Designing an antibody against a GIY-YIG domain protein

The binder covers a surface of helices and an intervening loop, where exposed hydrophobic side chains sit among polar and charged ones. The target is a GIY-YIG domain-containing protein from Alphaproteobacteria, and the binder is an antibody Fv. Every structure and binding outcome here is computed, and none is measured.

Target: MKREDRKAAVAAYKKREIATGIYAVRCIPTGAVWVGQAPDLSTIQTRLWFTLRLGNNTHRSLQDAWLAHGAEAFTFEIVERLEEEDIEYVRERLLQDRLLHWVKKLQATRI

Starting binder: VH: QVQLQESGPGLVKPSETLSLTCTVSGGSGSISDYHWTWIRQSPGKGLEWIGHIAVGGRTFYNPSLKSRLTISIDTSKTQFSLKLSSVTAADTAIYYCVRANEEESSFIWGQGTMVTVSS VL: DIQMTQSPSSLSASVGDRVTITCQASQDIDTALNWYQQKPGKAPKLLIYDATTLKTGVPSRFSGSGSGTDFTFTISSLQPEDIATYFCQHIYTKYVAFGGGTKVEIK

Modelled complex:
Amino acid sequence: MKREDRKAAVAAYKKREIATGIYAVRCIPTGAVWVGQAPDLSTIQTRLWFTLRLGNNTHRSLQDAWLAHGAEAFTFEIVERLEEEDIEYVRERLLQDRLLHWVKKLQATRI
Amino acid sequence: QVQLQESGPGLVKPSETLSLTCTVSGGSGSISDYHWTWIRQSPGKGLEWIGHIAVGGRTFYNPSLKSRLTISIDTSKTQFSLKLSSVTAADTAIYYCVRANEEESSFIWGQGTMVTVSS
Amino acid sequence: DIQMTQSPSSLSASVGDRVTITCQASQDIDTALNWYQQKPGKAPKLLIYDATTLKTGVPSRFSGSGSGTDFTFTISSLQPEDIATYFCQHIYTKYVAFGGGTKVEIK
């Protein structure tokens, strides 16, 4: 129990680090939402915030909102983690389908 | 793989304009697809951010230098440039060209070029 | 207009010692803080980004901690090749700034 619990905790941590999925960014004052996909959800916020803070994000509507409202107006959330899929073609198709689902559901801009 | 090389005069007289060029090679895509920064380091002092140009062409300048500073990109020559007017001895420094690396939330630095402001 | 106050400005330690360097931001910068190593005649080299994340290829004896206004950089066991000046940098806004640096020497 104790040794196997420790091994399970380590495995869960490593699996969490590489999780693929869909995320949303919200500008609270305006209610605007942007939705994107990431092959590694553990790093996407850091990468996204890096570009937004520097004024360097390529998605103009998001960058303009960030400059207008400031960093504190924005939230980041993971909206869906995909289960592991060994077949890359199937994984890519699923990711695109889930991205479009969330764009529609949240009335978001795709990023 | 991407290589950044600063070039320009090593010596500039007081009151003149300092002009530096960063030549970019070995990378992919257009120079305008990236975030480019000038940073300087005075002998015996720390690092000072000068300014940067973001994707899309927006520029952001250090307020202490803004009135004397122009930075720009020339896509046809694949060059990133700095002009700093009305220089004094306080502008003597090593000048670095720096590119953002979004994949690692980090920066790629050039080798630096020494600029001395003296009569 | 975020200022970074780094301390100490210099230190001497023996090989194998634990070395600690601190940076304090004048306002909350979340985790938007980087640590660099600079050896004489060289450009700064990134070691740690986002306050705690080790850049690929950097030895595990280097680490960073903190968030908000107070940040710590640690070398768990100082090696001869770690003689350098170390800098913190915030990237919380487009107006980035650096700490004053810490020169690390071996006694």

H: and L: mark the binder's heavy and light chains, each numbered sequentially; residues without a prefix belong to the target. At the start, CDR-H3 lies against F50, CDR-H1 and CDR-H2 meet L54 to N56, and the light chain engages R53. Each round modifies the parent sequence, meaning the best design so far.

1. Are H:A54T and L:T93R expected to increase affinity? Result: No, a large decrease is expected. In the parent, H:A54 of CDR-H2 rests against N56, while L:T93 of CDR-L3 grazes R53 and L54. The variant cannot be placed reliably on the target. Threonine may crowd N56, or the new arginine may repel R53.

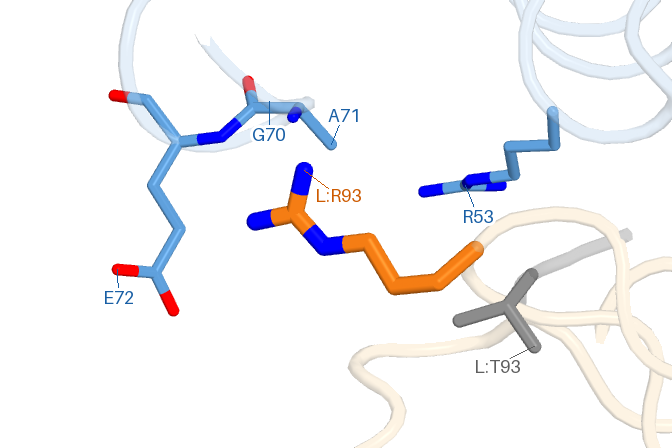
L:T93R is overlaid on the parent's pose near target R53, A71 and E72, with the old side chain gray, the new one orange and target residues blue. The close-ups each come from a single predicted structure, whose polar contacts are dashed; the text follows the consensus of the predictions, so the two can differ.

2. Is the H:S106H, L:T93L variant an improvement over the parent sequence? Result: No, it is predicted to be a long step backward. H:S106 of CDR-H3 only brushes F50, and L:T93 is similarly peripheral, yet no dependable complex emerges. Such light contacts do not explain the loss.

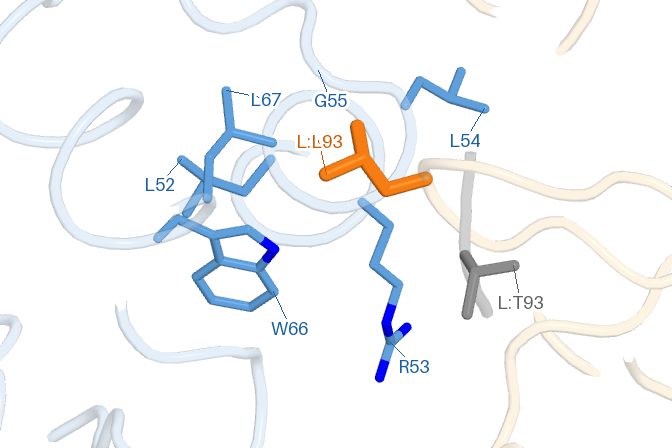
L:T93L is overlaid on the parent's pose near target R53, L54 and L67.

3. Do H:D33S and H:G56F make the binder less effective? Result: No, more effective, according to the prediction. H:G56 in CDR-H2 has no lasting contact, whereas phenylalanine lies against T58 and R60. An aromatic ring suits arginine's flat, charged group and may explain the gain. However, the CDR-H1 substitution H:D33S could also contribute, despite lacking a steady contact before or after. Both are carried forward.

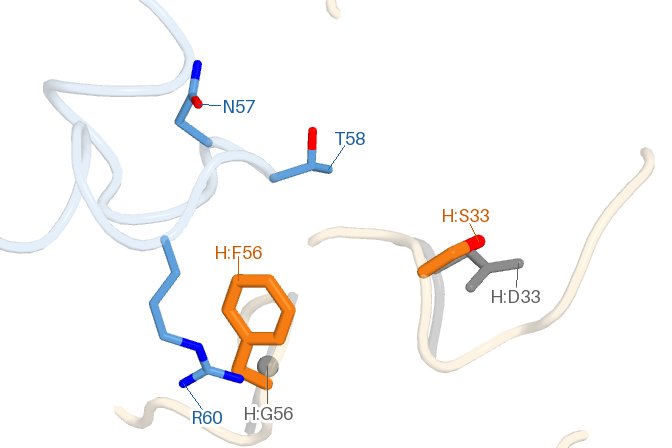
H:G56F and H:D33S appear with target N57, T58 and R60.

4. Up, down or flat: where does predicted binding go after H:H52L and L:Y92D? Result: Sharply down. H:H52 of CDR-H2 hydrogen bonds to the L54 backbone, and L:Y92 of CDR-L3 leans on R53 and bonds to it through its own backbone. The variant has no trustworthy pose, perhaps because leucine's side chain cannot hydrogen bond and aspartate lacks tyrosine's broad face.

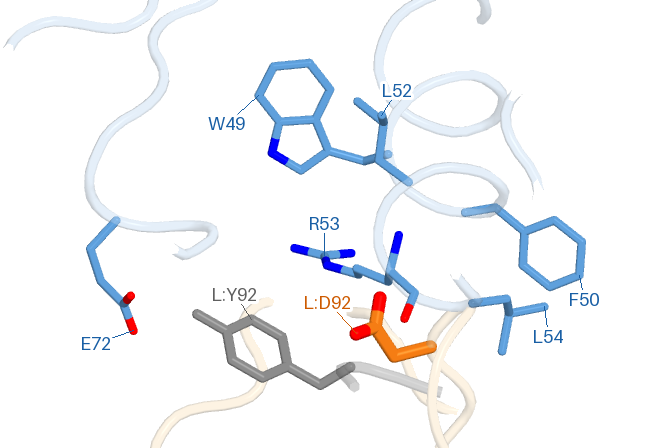
L:Y92D is overlaid on the parent's pose near target F50, R53 and E72.

5. How does predicted affinity change with H:F56Y and L:D30L? Result: It falls steeply. The parent's H:F56 covers T58 and R60, and L:D30 of CDR-L1 forms a salt bridge with R53. The variant's placement is uncertain. Losing that charge pair seems costlier than adding a hydroxyl, though neither substitution is tested alone.

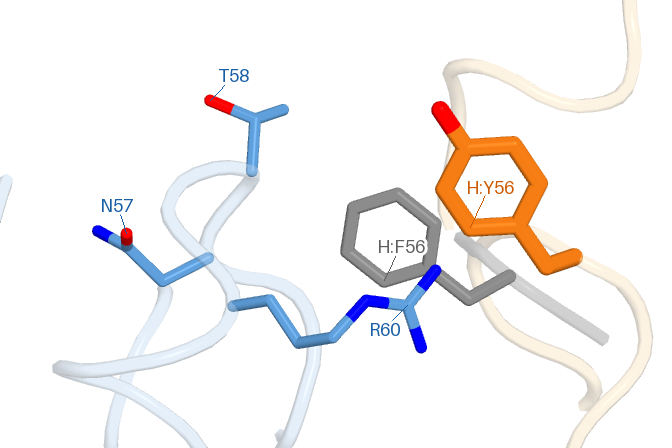
H:F56Y is overlaid on the parent's pose near target N57, T58 and R60.

6. What happens to binding with H:N101D and H:F107W? Result: It probably deteriorates greatly. Both CDR-H3 positions keep their partners: aspartate skims F50, and tryptophan presses on F50 and L54. Elsewhere, L:D50 stops packing against T46. The bigger ring or added charge may fit poorly, but the contacts leave the size of the drop unexplained.

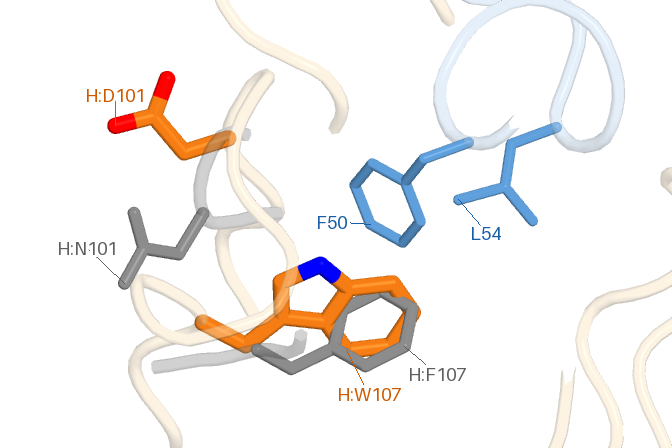
H:F107W and H:N101D appear with target F50 and L54.

7. Are H:Y34L and H:E102K expected to raise affinity? Result: No, a large decrease is expected. In the parent, H:Y34 of CDR-H1 hardly reaches N56, while H:E102 of CDR-H3 lies along F50 and T51. No convincing complex forms afterward. Charge reversal may be unwelcome on a helix that already carries R47 and R53.

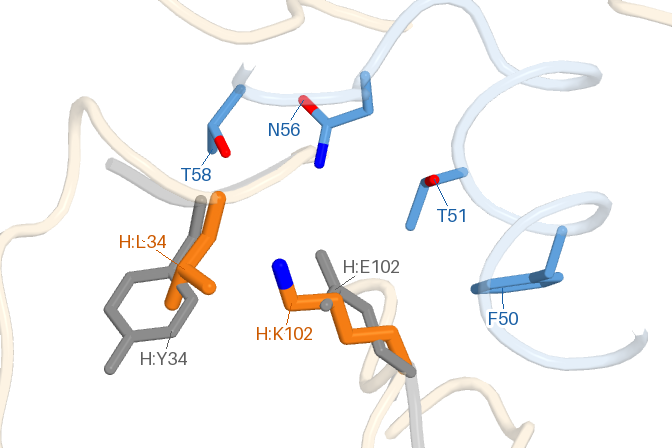
H:E102K and H:Y34L are overlaid on the parent's pose near target F50, T51 and N56.

8. Does the H:Y34H, H:H35L variant improve on the parent sequence? Result: Yes, an improvement is predicted. In CDR-H1, H:H34 still grazes N56, and H:L35 inherits histidine's contacts with L54 and N56. Nonpolar leucine may be a better neighbor for L54, although the partners alone do not explain the gain. L:D50 loses its hydrogen bond and packing with T46. Both substitutions are kept.

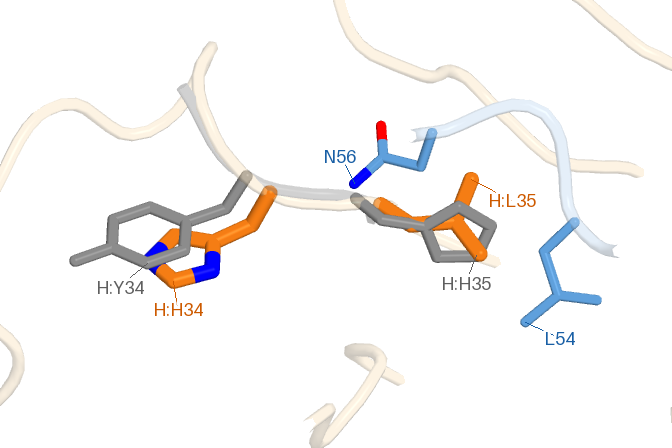
H:H35L and H:Y34H appear with target L54 and N56.

9. Do H:F60L and L:K94W render the binder less effective? Result: Yes, far less effective in the prediction. H:F60 of CDR-H2 covers G55 and L67. L:K94 of CDR-L3 touches L54 and L67 and shares a backbone hydrogen bond with R53. The variant finds no reliable position; leucine may leave a gap, or tryptophan may be too bulky.

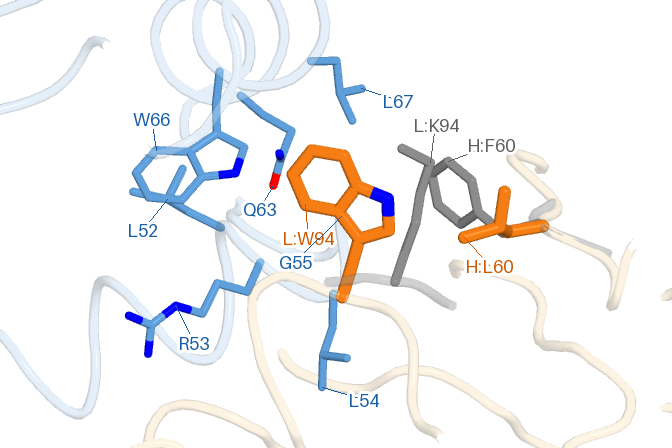
L:K94W and H:F60L are overlaid on the parent's pose near target R53, L54, G55 and L67.

10. Is predicted binding up, down or flat after L:I91T and L:K94P? Result: Up. In CDR-L3, threonine keeps isoleucine's contact with F50. Proline stays against L54 but gives up L67 and the backbone bond to R53. Meanwhile, L:A32 settles against R53 and L:Y92 against A71. Proline's rigidity may favor a useful loop shape, though threonine could share the credit. Both enter the parent sequence.

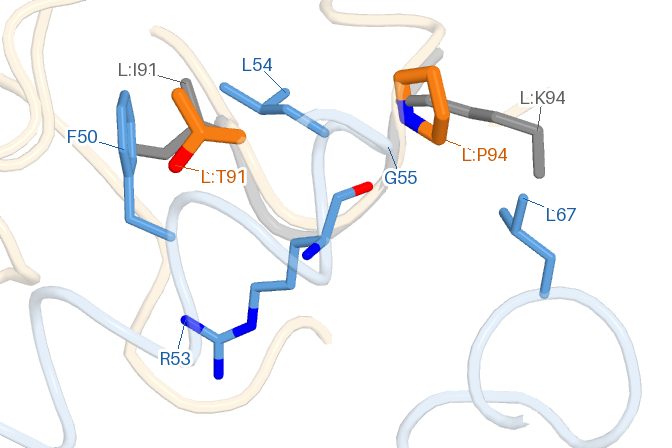
L:K94P and L:I91T appear with target F50, R53, L54 and L67.

11. What change in predicted affinity follows H:L35G and H:R58G? Result: It falls. H:G35 loses L54 and scarcely reaches N56. In CDR-H2, removing H:R58 ends a close approach to the like-charged R60, but also sacrifices the D64 salt bridge and L67 contact. Nearby packing shifts, and new hydrogen bonds from H:H52 to the L54 backbone and N56 apparently fail to compensate.

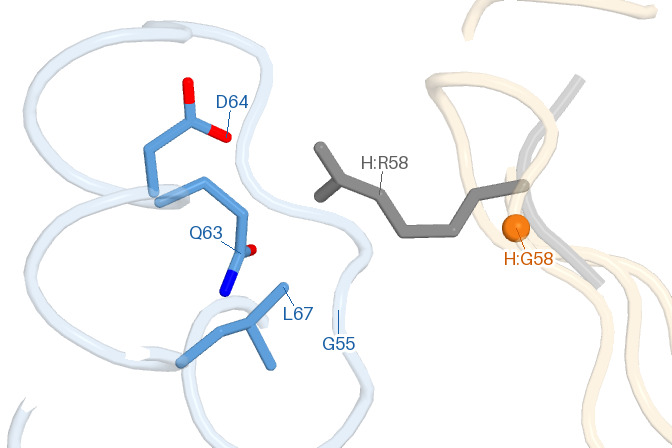
H:R58G appears with target G55, Q63, D64 and L67.

12. What becomes of binding with H:V55I and H:F56T? Result: It probably weakens severely. H:V55 of CDR-H2 holds N56 through packing and a backbone hydrogen bond, next to H:F56 on T58 and R60. The variant has no well-defined pose. Threonine may be too short to replace the ring, and isoleucine may crowd the loop.

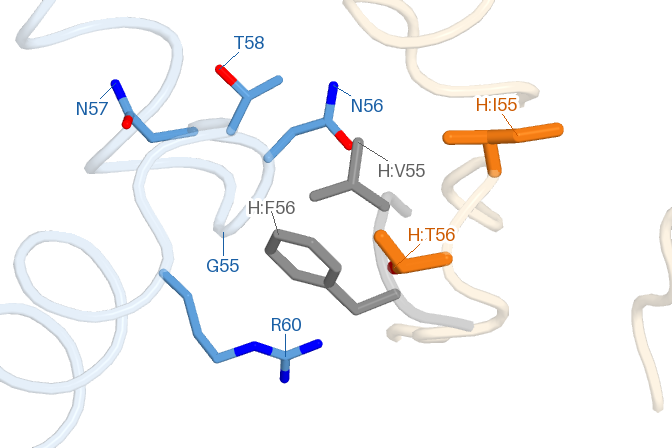
H:F56T and H:V55I are overlaid on the parent's pose near target N56, T58 and R60.

13. Should H:E102F and H:S105W increase affinity? Result: No, little change is expected. In CDR-H3, phenylalanine meets L54 instead of glutamate's partners F50 and T51, while tryptophan retains serine's contact with F50. H:E103 gains T51, L:D50 gains F50 and L:T91 gains L54, but H:A100 loses F50. The added bulk seems only to redistribute packing, and the parent sequence stays.

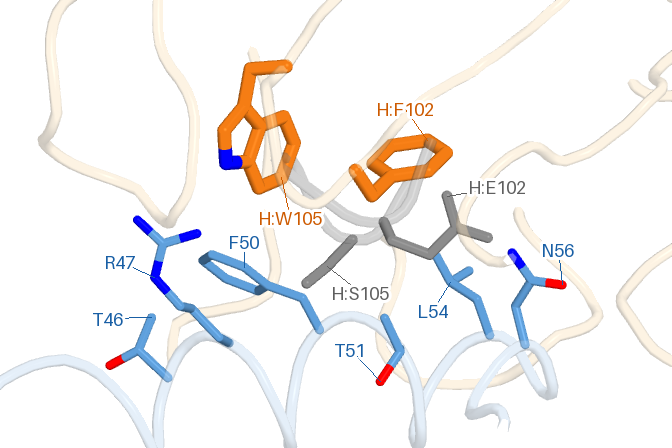
H:E102F and H:S105W appear with target F50, T51 and L54.

14. Is the H:S105D, L:P94L variant better than the parent sequence? Result: No, a major setback is predicted. The binder adopts a different pose. Aspartate trades serine's F50 contact for a hydrogen bond to Y89 and a salt bridge with R93, while leucine trades proline's L54 contact for target V90, R93 and L94. These plausible pairings apparently cannot replace the original site.

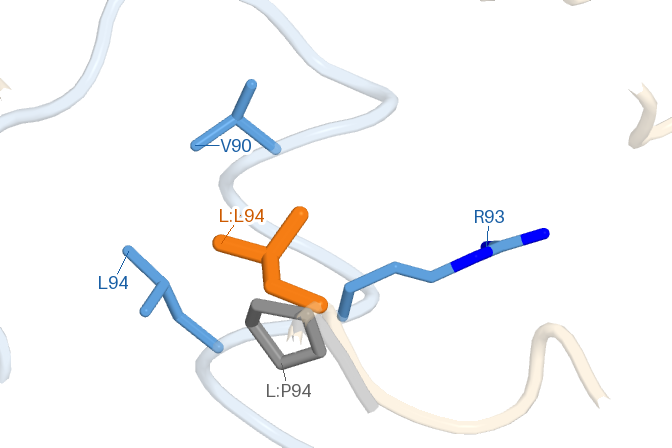
L:P94L appears with target V90, R93 and L94, with the old binder laid onto the new pose.

15. Do H:L35Y and H:A100H leave the binder less effective? Result: Yes, predicted binding is much weaker. In the parent, H:L35 fits against L54 and N56, and H:A100 of CDR-H3 against F50. The variant lacks a credible placement, suggesting too little room for one or both rings.

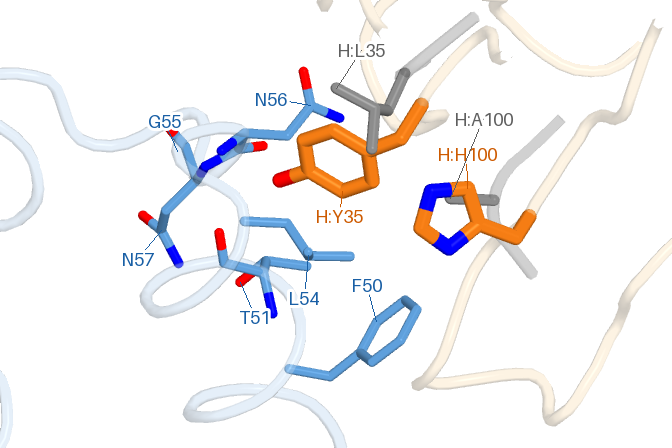
H:L35Y and H:A100H are overlaid on the parent's pose near target F50, L54 and N56.

16. Up, down or flat: how is predicted binding after H:N101G and H:S105T? Result: About flat. In CDR-H3, asparagine brushes F50, and glycine brushes T51 and N56 as well. H:T105 loses serine's hold on F50, and H:A100 and H:E102 also let go. H:E104 and H:F107 move onto that ring, which may balance the losses. The parent sequence is retained.

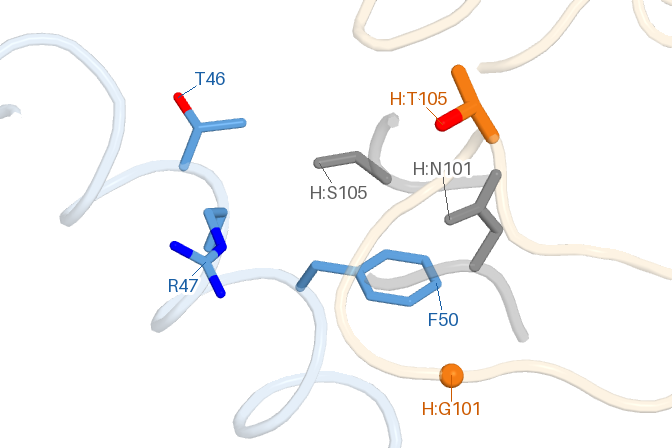
H:N101G and H:S105T appear with target T46, R47 and F50.

The best design comes from round 10 and carries H:D33S, H:Y34H, H:H35L, H:G56F, L:I91T and L:K94P. Its interface is modelled with confidence, and its predicted binding is far better than at the start.

Final binder: VH: QVQLQESGPGLVKPSETLSLTCTVSGGSGSISSHLWTWIRQSPGKGLEWIGHIAVFGRTFYNPSLKSRLTISIDTSKTQFSLKLSSVTAADTAIYYCVRANEEESSFIWGQGTMVTVSS VL: DIQMTQSPSSLSASVGDRVTITCQASQDIDTALNWYQQKPGKAPKLLIYDATTLKTGVPSRFSGSGSGTDFTFTISSLQPEDIATYFCQHTYTPYVAFGGGTKVEIK

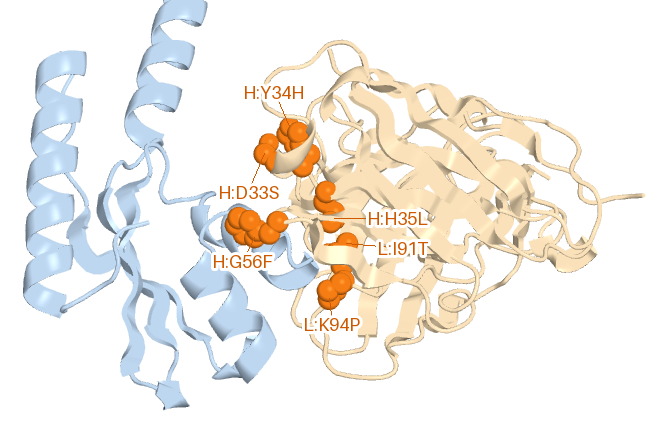
The final complex shows the target in pale blue and the binder in pale orange, with side chains that differ from the start as orange spheres.

Against this target, the predictions favor a close fit around F50 and L54. Compact H:A100, H:S105 and L:T91 join H:E102 at F50, while nonpolar H:L35, H:F107 and L:P94 meet L54. Along the target's loop, they favor small H:A54 and H:V55 at N56, with aromatic H:F60 over G55 and H:F56 reaching T58 and R60. Acidic L:D30 and aromatic L:Y92 hold R53, the tyrosine also hydrogen bonds to E72, and basic H:R58 pairs with D64.

Because substitutions come in pairs, lessons about single positions remain inferences. Still, the predictions argue against removing the salt bridges, shrinking the contacting aromatics, placing a positive charge at H:102, or adding bulk at H:35, H:100, H:107, L:93 and L:94.